Side-chain recognition between a minibinder and a cyanobacterial GAF domain-containing protein

The target was a GAF domain-containing protein from Cyanophyceae.

Target sequence: MNNLTLPTTLNNIFEEQKDLDSTLAALMVTTVELLNCDRSFLYVRDPDTRLGKAAYCYCRDASIPNVTNKQWQQESSDLEKEDPMFAAALHCQPTIFIEDIETAAPEIVNREFERKNFGHRALIHAHLCCNGKLWGILQPCVFSQPRIWTESDQKLITAIAHRTTPLVIEYVQRNLILITGD

Starting minibinder sequence: SKEEKDVADFAKDLDKILAKYAAELRKMKAEGKSEAAMKATVRAGQRAALASFGKTEKKVGADNSKMVNLMNEHLSEFIEKLSKVFRDLTQ

Computed backbone of the complex, before any changes:
Amino acid sequence: MNNLTLPTTLNNIFEEQKDLDSTLAALMVTTVELLNCDRSFLYVRDPDTRLGKAAYCYCRDASIPNVTNKQWQQESSDLEKEDPMFAAALHCQPTIFIEDIETAAPEIVNREFERKNFGHRALIHAHLCCNGKLWGILQPCVFSQPRIWTESDQKLITAIAHRTTPLVIEYVQRNLILITGD
Amino acid sequence: SKEEKDVADFAKDLDKILAKYAAELRKMKAEGKSEAAMKATVRAGQRAALASFGKTEKKVGADNSKMVNLMNEHLSEFIEKLSKVFRDLTQ
Repeated sequence: MNNLTLPTTLNNIFEEQKDLDSTLAALMVTTVELLNCDRSFLYVRDPDTRLGKAAYCYCRDASIPNVTNKQWQQESSDLEKEDPMFAAALHCQPTIFIEDIETAAPEIVNREFERKNFGHRALIHAHLCCNGKLWGILQPCVFSQPRIWTESDQKLITAIAHRTTPLVIEYVQRNLILITGD
Repeated sequence: SKEEKDVADFAKDLDKILAKYAAELRKMKAEGKSEAAMKATVRAGQRAALASFGKTEKKVGADNSKMVNLMNEHLSEFIEKLSKVFRDLTQ
């Protein structure tokens, strides 16, 4: 009855990695491998300034767009209007599981936004929240076809998101020189 | 174009903000102010830059992707420079 037990591969990442950058990069690779999906990326943000970037991305092969952005960017004033999943994330709503953007409810997924910006068919939109504030979004996805996210998949990503959240907070604080102890 | 001038003015405004807050941080270090006070000053500089960003975004239009991308390049540079000033003073 250990519902928070991670697969050995994930535990090894947290135990073996010596620094934050290596750990977050390895988490993207391991997420793709364990979910057997096409891409995983990690969007990180400061809830105070709304500066954010897609800091880490791993793609299974070269045909899949890598969305890494090394520059901090101000989140658009229109973003939550255009992206209902981002709006849900800002309110720290539960993780969203989309089997196919083409059939998802329009109040949950803006299909034109997803087609234009990401190109995936299925995704998980995992919200990395602490104390009601959004620090990041972990987003594994599948490109060419729909995907059923099994109960096992859902438990796995929930555990990964839980363990990743404090690392993202540390990343943002180190990289933006925030006041310690937020 | 007018929008290009607006972005150029934004970049100049960020240079002024950087100079102001870098000078304040150096003064605070010389006066023996706490690291916590200096971090608060960094955040004040970030907020000033973001206020300028918002003002310029209204002028160029949030949907003007080309100009907004250029603004974000300037903003990212500002963040890195101000953070470097803080780190150089506190290490």

All structures and binding effects described here were predicted by computation, and none was measured in a laboratory.

(1) The first candidate carried E80K, a charge reversal in helix 3 of the binder, where Glu80 had no steady contact with the target. With this mutation, the complex was predicted to form far more readily. Lys80 found no steady partner either, and the binder's Ile79 lost its contact with target Leu176, so the contacts did not explain the gain. A positive charge may have better suited a target surface bearing several aspartates. The candidate became the parent sequence, the basis for further mutation.

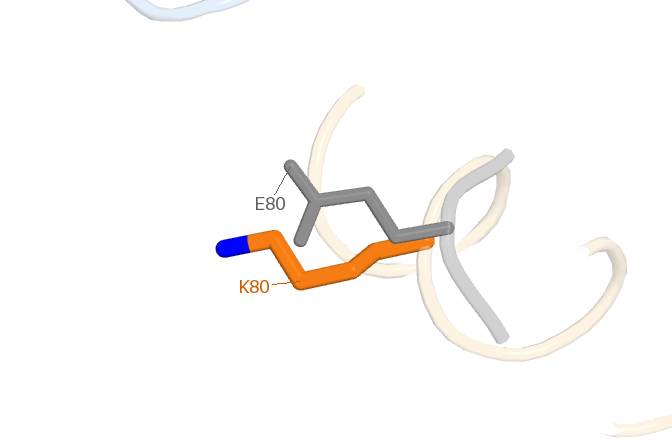
The E80K site, with the old side chain gray and the new one orange; target residues, blue in the close-ups, are too distant to be drawn here. The close-ups each come from a single predicted structure, whose polar contacts are dashed; only those that persist from model to model count as bonds in the text.

(2) V42S replaced a valine in helix 2 that had rested against target Ile177. Modelled binding dropped sharply. The candidate could not be placed on the target with confidence, so no contacts could be assigned to Ser42. Losing a small nonpolar contact may have mattered in this particular sequence, but without a reliable structure the cause remained uncertain. Val42 was retained.

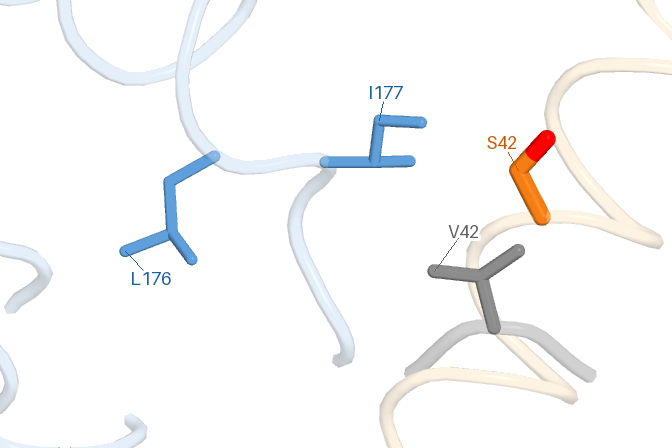
V42S on the binder, shown with target Leu176 and Ile177.

(3) The binder's Leu50, in helix 2, lay against target Thr49, Leu51 and Gln74. In the L50S variant, the predicted interaction was greatly strengthened. Ser50 formed a hydrogen bond to target Gln74, and other contacts appeared along the helix: binder Arg43 met target Ile177, binder Arg47 settled against target Asp48, and binder Glu57 hydrogen-bonded to the backbone of target Ser77. The smaller, polar side chain probably suited the glutamine and let the helix seat more closely. L50S joined E80K in the parent sequence.

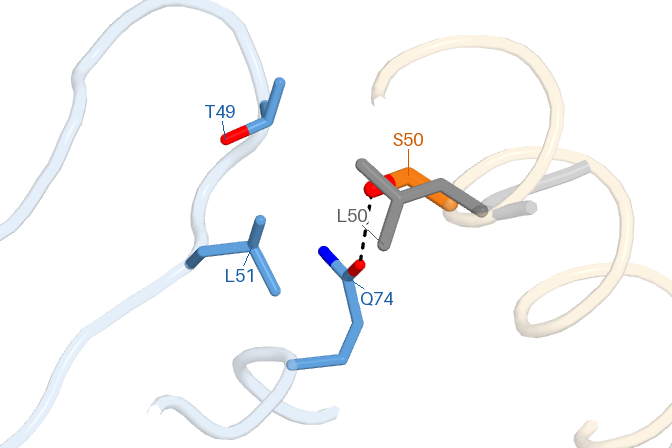
L50S on the binder, shown with target Thr49, Leu51 and Gln74.

(4) E57L removed a helix 2 glutamate that hydrogen-bonded to target Ser76 and Ser77, including the backbone of the latter. In simulations of the complex, this candidate was predicted to bind much less favorably than the parent sequence. Leu57 only grazed target Ser76, and the binder's loop residue Ala62 lost contact with target Asp78. A hydrocarbon side chain cannot accept hydrogen bonds, which likely left this polar target loop without its anchor. The mutation was set aside.

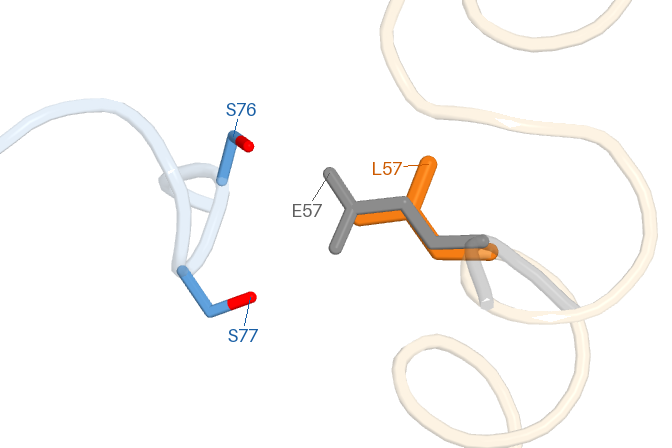
E57L on the binder, shown with target Ser76 and Ser77.

(5) I79K put a lysine in helix 3, where Ile79 had been in contact with target Leu51 and Trp72. The complex was predicted to form far less readily. Lys79 still reached Leu51 but no longer met Trp72. The methylene groups of lysine can supply some nonpolar contact, but they probably fitted less well than branched isoleucine, and its charged tip would be costly to shield from water. The parent sequence kept Ile79.

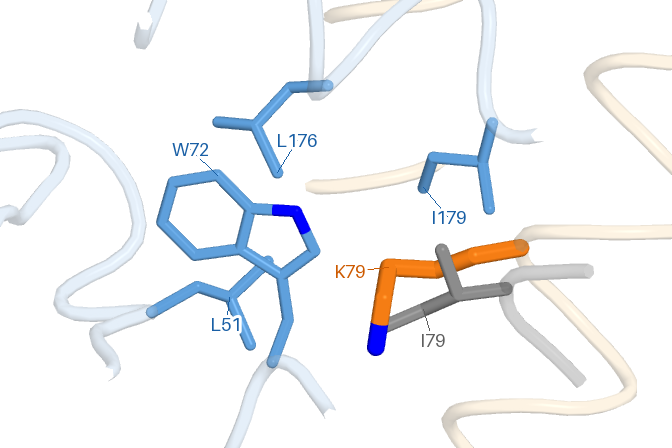
I79K on the binder, shown with target Leu51, Trp72, Leu176 and Ile179.

(6) R47D reversed the charge of a helix 2 arginine that leaned on target Asp48 and formed a salt bridge with it. Binding fell steeply, according to the model. Asp47 kept neither interaction and made only glancing contact with target Thr49. The likely cause was a side chain too short to cover the same surface, together with repulsion between its carboxylate and that of Asp48. Arg47 stayed in place.

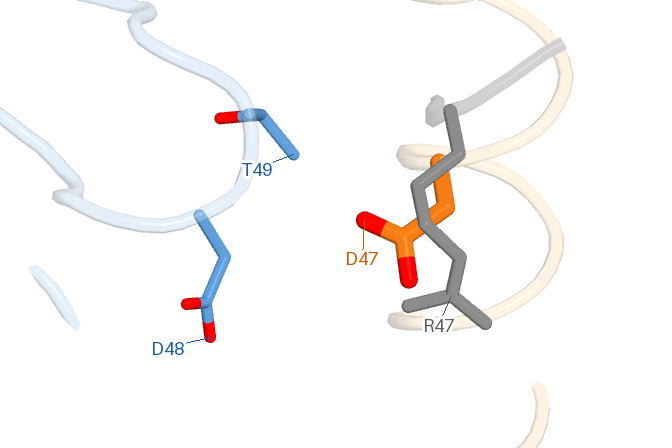
R47D on the binder, shown with target Asp48 and Thr49.

(7) The binder's Leu75, in helix 3, sat against target Leu51 and Gln74. In the L75F variant, the computed interaction was greatly weakened. Phe75 touched the same target residues, but binder Ser76 lost its hydrogen bond to target Gln71, and binder Ile79 parted from target Leu51. The larger, rigid ring seemed to be accommodated at the expense of its neighbors on the helix. The mutation was not carried forward.

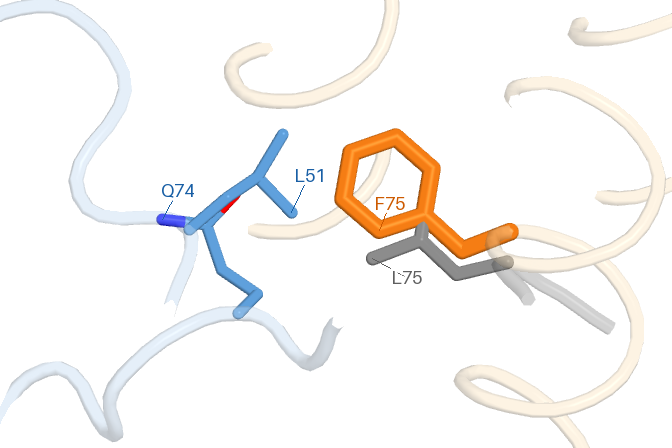
L75F on the binder, shown with target Leu51 and Gln74.

(8) S76Y enlarged the adjacent helix 3 residue, a serine that touched target Gln71 and hydrogen-bonded to it. The candidate was predicted to bind more favorably than the parent sequence. Tyr76 gave up the hydrogen bond but lay against both Gln71 and Trp72 of the target. This position apparently had room for a ring, and the broader contact may have outweighed a hydrogen bond for which water could compete. S76Y entered the parent sequence alongside E80K and L50S.

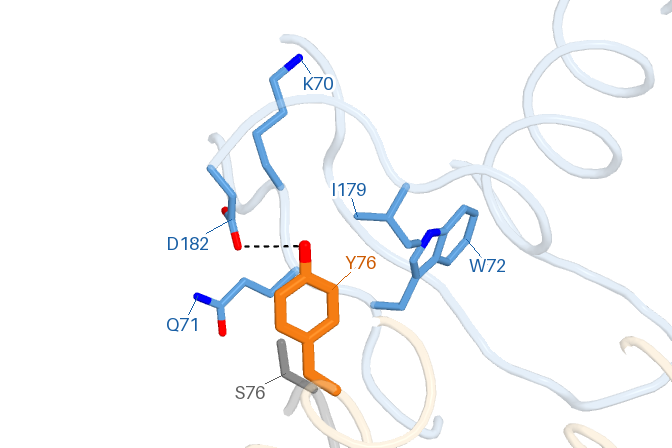
S76Y on the binder, shown with target Lys70, Gln71, Trp72, Ile179 and Asp182.

(9) S65K added a positive charge to helix 3 at a serine with no lasting target contact. The complex was predicted to form about as readily as before. Lys65 likewise engaged nothing consistently, which suggested that extra positive charge was of little use this far from the target. The parent sequence was unchanged.

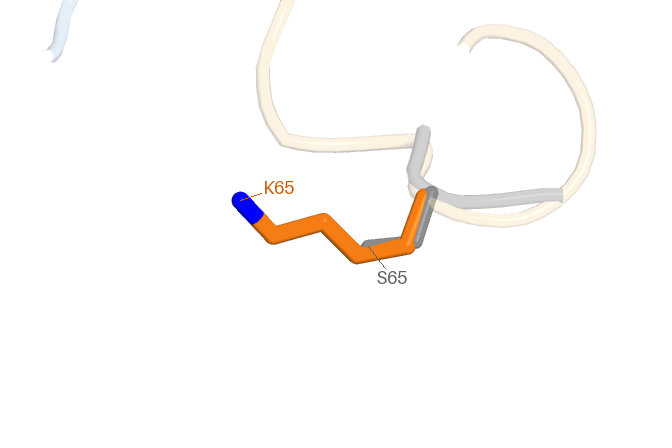
S65K on the binder, with no target residue near enough to be drawn.

(10) K39R exchanged one basic residue for another in helix 2, where Lys39 rested on target Ile177. Modelled binding held roughly steady. Arg39 rested on the same isoleucine. Both side chains have an aliphatic stem, and either could presumably supply this contact regardless of the charged group at its end. Lys39 was kept.

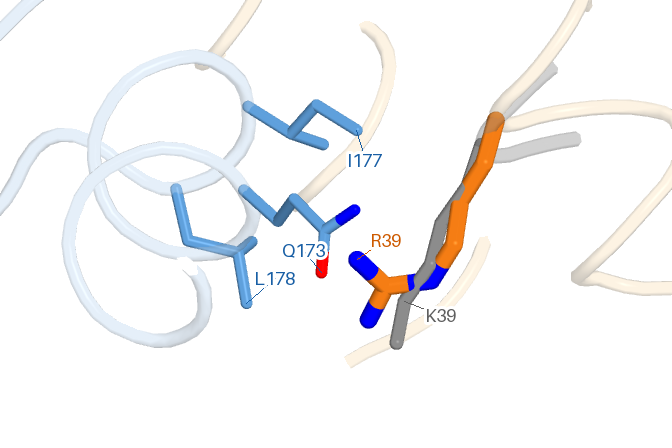
K39R on the binder, shown with target Gln173, Ile177 and Leu178.

(11) In the parent sequence as it now stood, the binder's Val42 only brushed target Ile177. In the V42I variant, the predicted interaction was essentially preserved. Ile42, larger by a methylene group, made fuller contact with Ile177, but that contact evidently added little, perhaps because other binder residues already covered the target isoleucine. The mutation was not adopted.

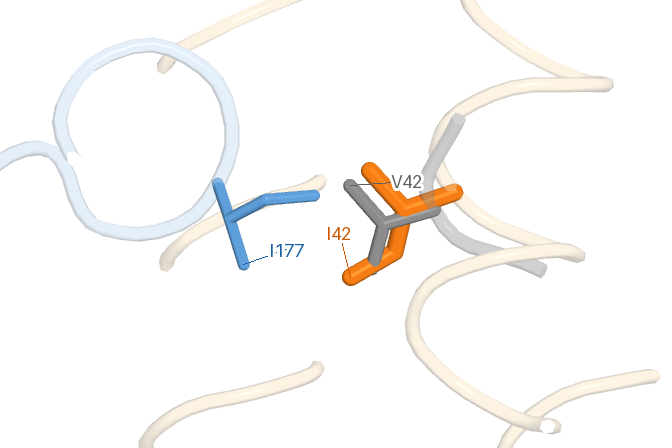
V42I on the binder, shown with target Ile177.

(12) L75W introduced tryptophan at the helix 3 leucine that contacted target Leu51 and Gln74. The candidate's computed binding was far less favorable than that of the parent sequence. Trp75 kept Leu51 but lost Gln74. On helix 2, binder Ser50 gained contact with target Thr49, while binder Arg47 lost its salt bridge to target Asp48. As with phenylalanine, the added bulk appeared to shift the binder and disturb contacts elsewhere. Leu75 was retained.

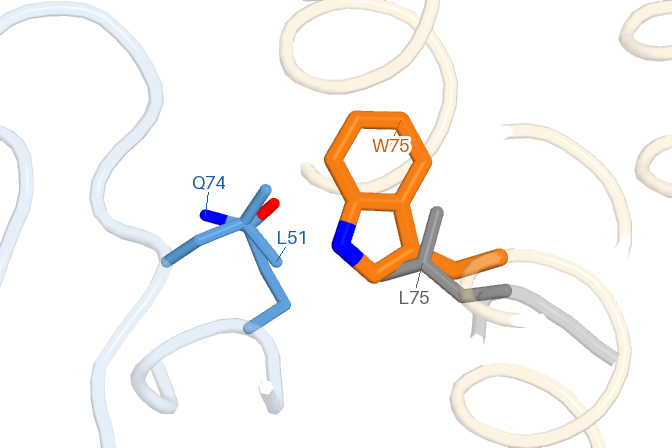
L75W on the binder, shown with target Leu51 and Gln74.

(13) R47H placed histidine at the helix 2 arginine that lay against target Asp48 and paired with its charge. The complex was expected to form about as readily with this mutation as without it. His47 made no salt bridge but fitted against target Asp48 and Thr49. Taken with R47D, this implied that the salt bridge was dispensable if the replacement stayed in contact with the loop and brought no negative charge. The parent sequence kept Arg47.

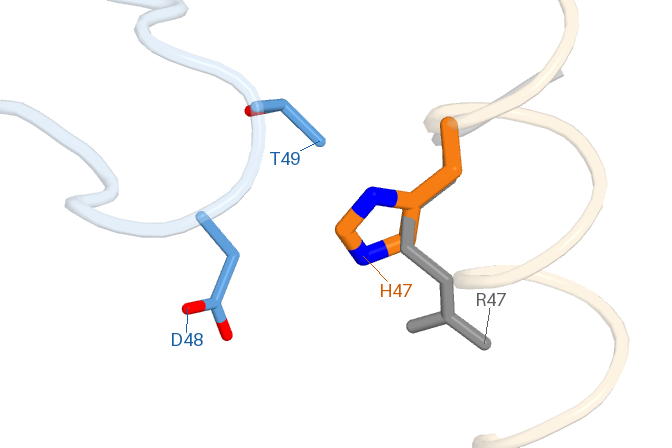
R47H on the binder, shown with target Asp48 and Thr49.

(14) E57N substituted a neutral amide for the helix 2 glutamate, which hydrogen-bonded to the side chain and backbone of target Ser77. Binding dropped in the model. Asn57 only skimmed target Ser76 and Ser77, and the hydrogen bonds were gone. Polarity alone therefore seemed insufficient: the results for asparagine and leucine both pointed to a need for the reach of glutamate, its carboxylate, or both. Glu57 remained.

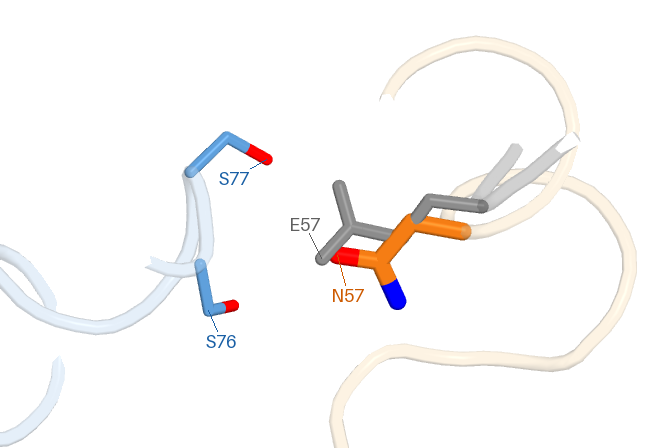
E57N on the binder, shown with target Ser76 and Ser77.

(15) V42S was made again, now in a parent sequence that included L50S and S76Y and in which Val42 made only marginal contact with target Ile177. In this variant, the computed interaction was about the same as that of the parent sequence. Ser42 touched Ile177 just as lightly. The contrast with the second candidate suggested that the effect depended on the rest of the interface, and that contacts acquired since then had made the valine dispensable. The mutation was not carried forward.

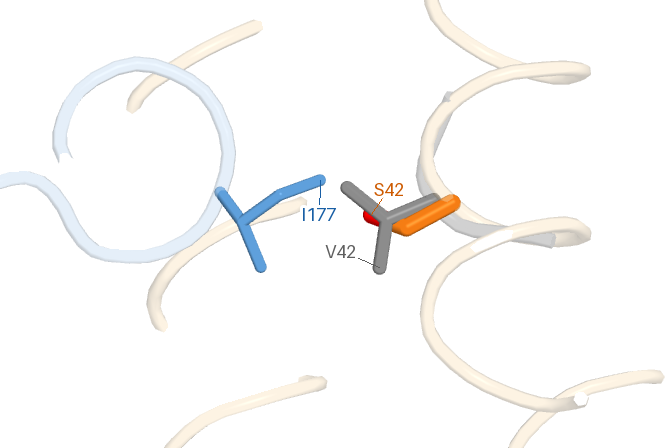
V42S on the binder, shown with target Ile177.

(16) I79Y placed an aromatic ring at the helix 3 isoleucine, which now lay against target Leu51 and Ile179. In simulations, the candidate was predicted to bind much less favorably than the parent sequence. Tyr79 kept those contacts and also reached target Leu176, but binder Leu75 lost its hold on target Leu51. The ring probably crowded its neighbor away. Together with I79K, this pointed to a site suited to a compact, nonpolar side chain. Ile79 was kept.

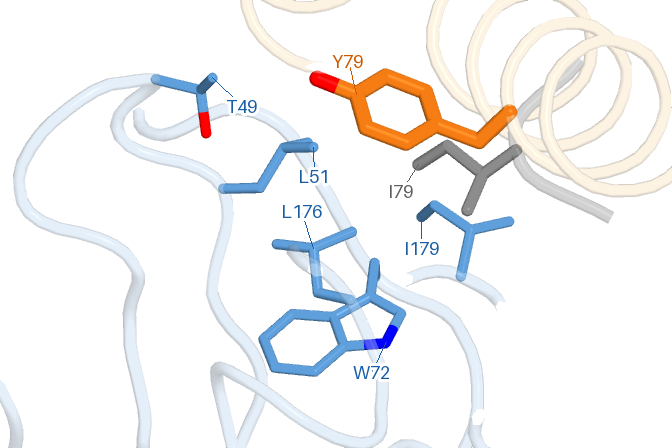
I79Y on the binder, shown with target Thr49, Leu51, Trp72, Leu176 and Ile179.

(17) V42L lengthened the helix 2 valine that lightly touched target Ile177. Predicted binding stayed about level. Leu42 made firmer contact with Ile177, as isoleucine had. Since serine, isoleucine and leucine all performed much like valine in this background, the position appeared to have become peripheral. The parent sequence was left as it was.

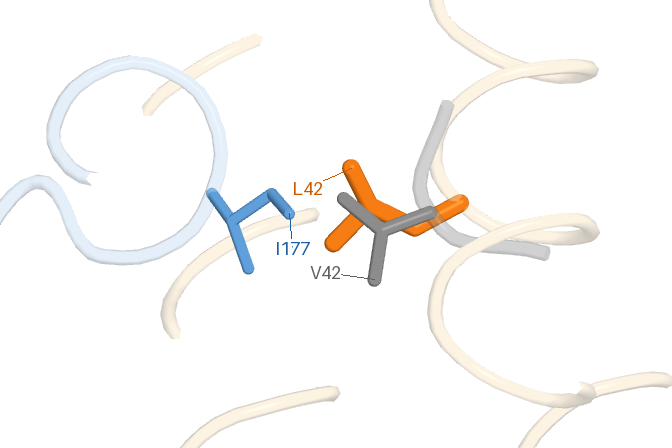
V42L on the binder, shown with target Ile177.

The best design overall was the eighth candidate, which combined L50S, S76Y and E80K. It was predicted to bind far more favorably than the starting minibinder, and its interface was modelled with confidence.

Final sequence: SKEEKDVADFAKDLDKILAKYAAELRKMKAEGKSEAAMKATVRAGQRAASASFGKTEKKVGADNSKMVNLMNEHLYEFIKKLSKVFRDLTQ

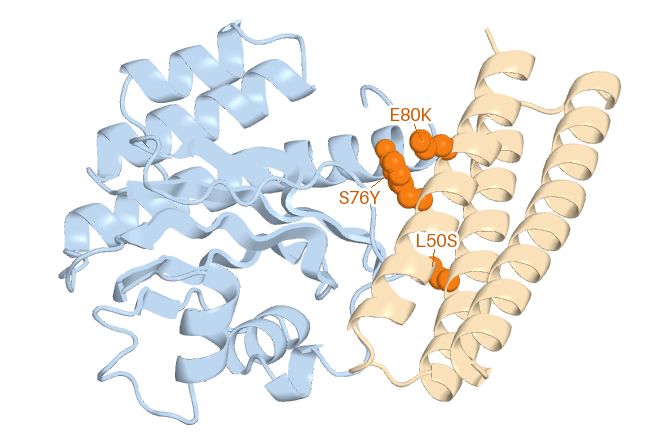
The whole final complex, with the target pale blue, the binder pale orange and the side chains changed by L50S, S76Y and E80K as orange spheres.

The predictions favored a binder that met this target with helices 2 and 3, placing compact aliphatic side chains against target Leu51. Binder Leu75 and Ile79 filled that role, while the neighboring position 76 benefited from a tyrosine lying against target Gln71 and Trp72. Along helix 2, the preference was for polar residues matched to the target's loops: a small serine at 50 to hydrogen-bond with target Gln74, glutamate at 57 to reach target Ser77, and arginine or histidine at 47 beside target Asp48. Lysine was strongly preferred to glutamate at 80. In the final model it touched target Ile179 and formed a salt bridge with target Asp182, although neither contact was steady when the mutation was first made.

Other modelled contacts were never tested by mutation. On helix 2, Arg43 paired with target Asp46, Gln46 hydrogen-bonded to the backbone of target Leu176, and Phe53 lay against target Gln74. On helix 3, Asn72 engaged target Gln73 and Gln74, while Ser83, Phe86 and Arg87 held the target segment from Ile177 to Ile179.

The substitutions tried at binder positions 39 and 65 made little predicted difference, as did those at 42 once Ser50 and Tyr76 were present. The predictions argued against aspartate at 47, leucine or asparagine at 57, lysine at 79, and aromatic rings at 75 or 79, where a larger side chain could still touch the target but cost other binder residues their contacts.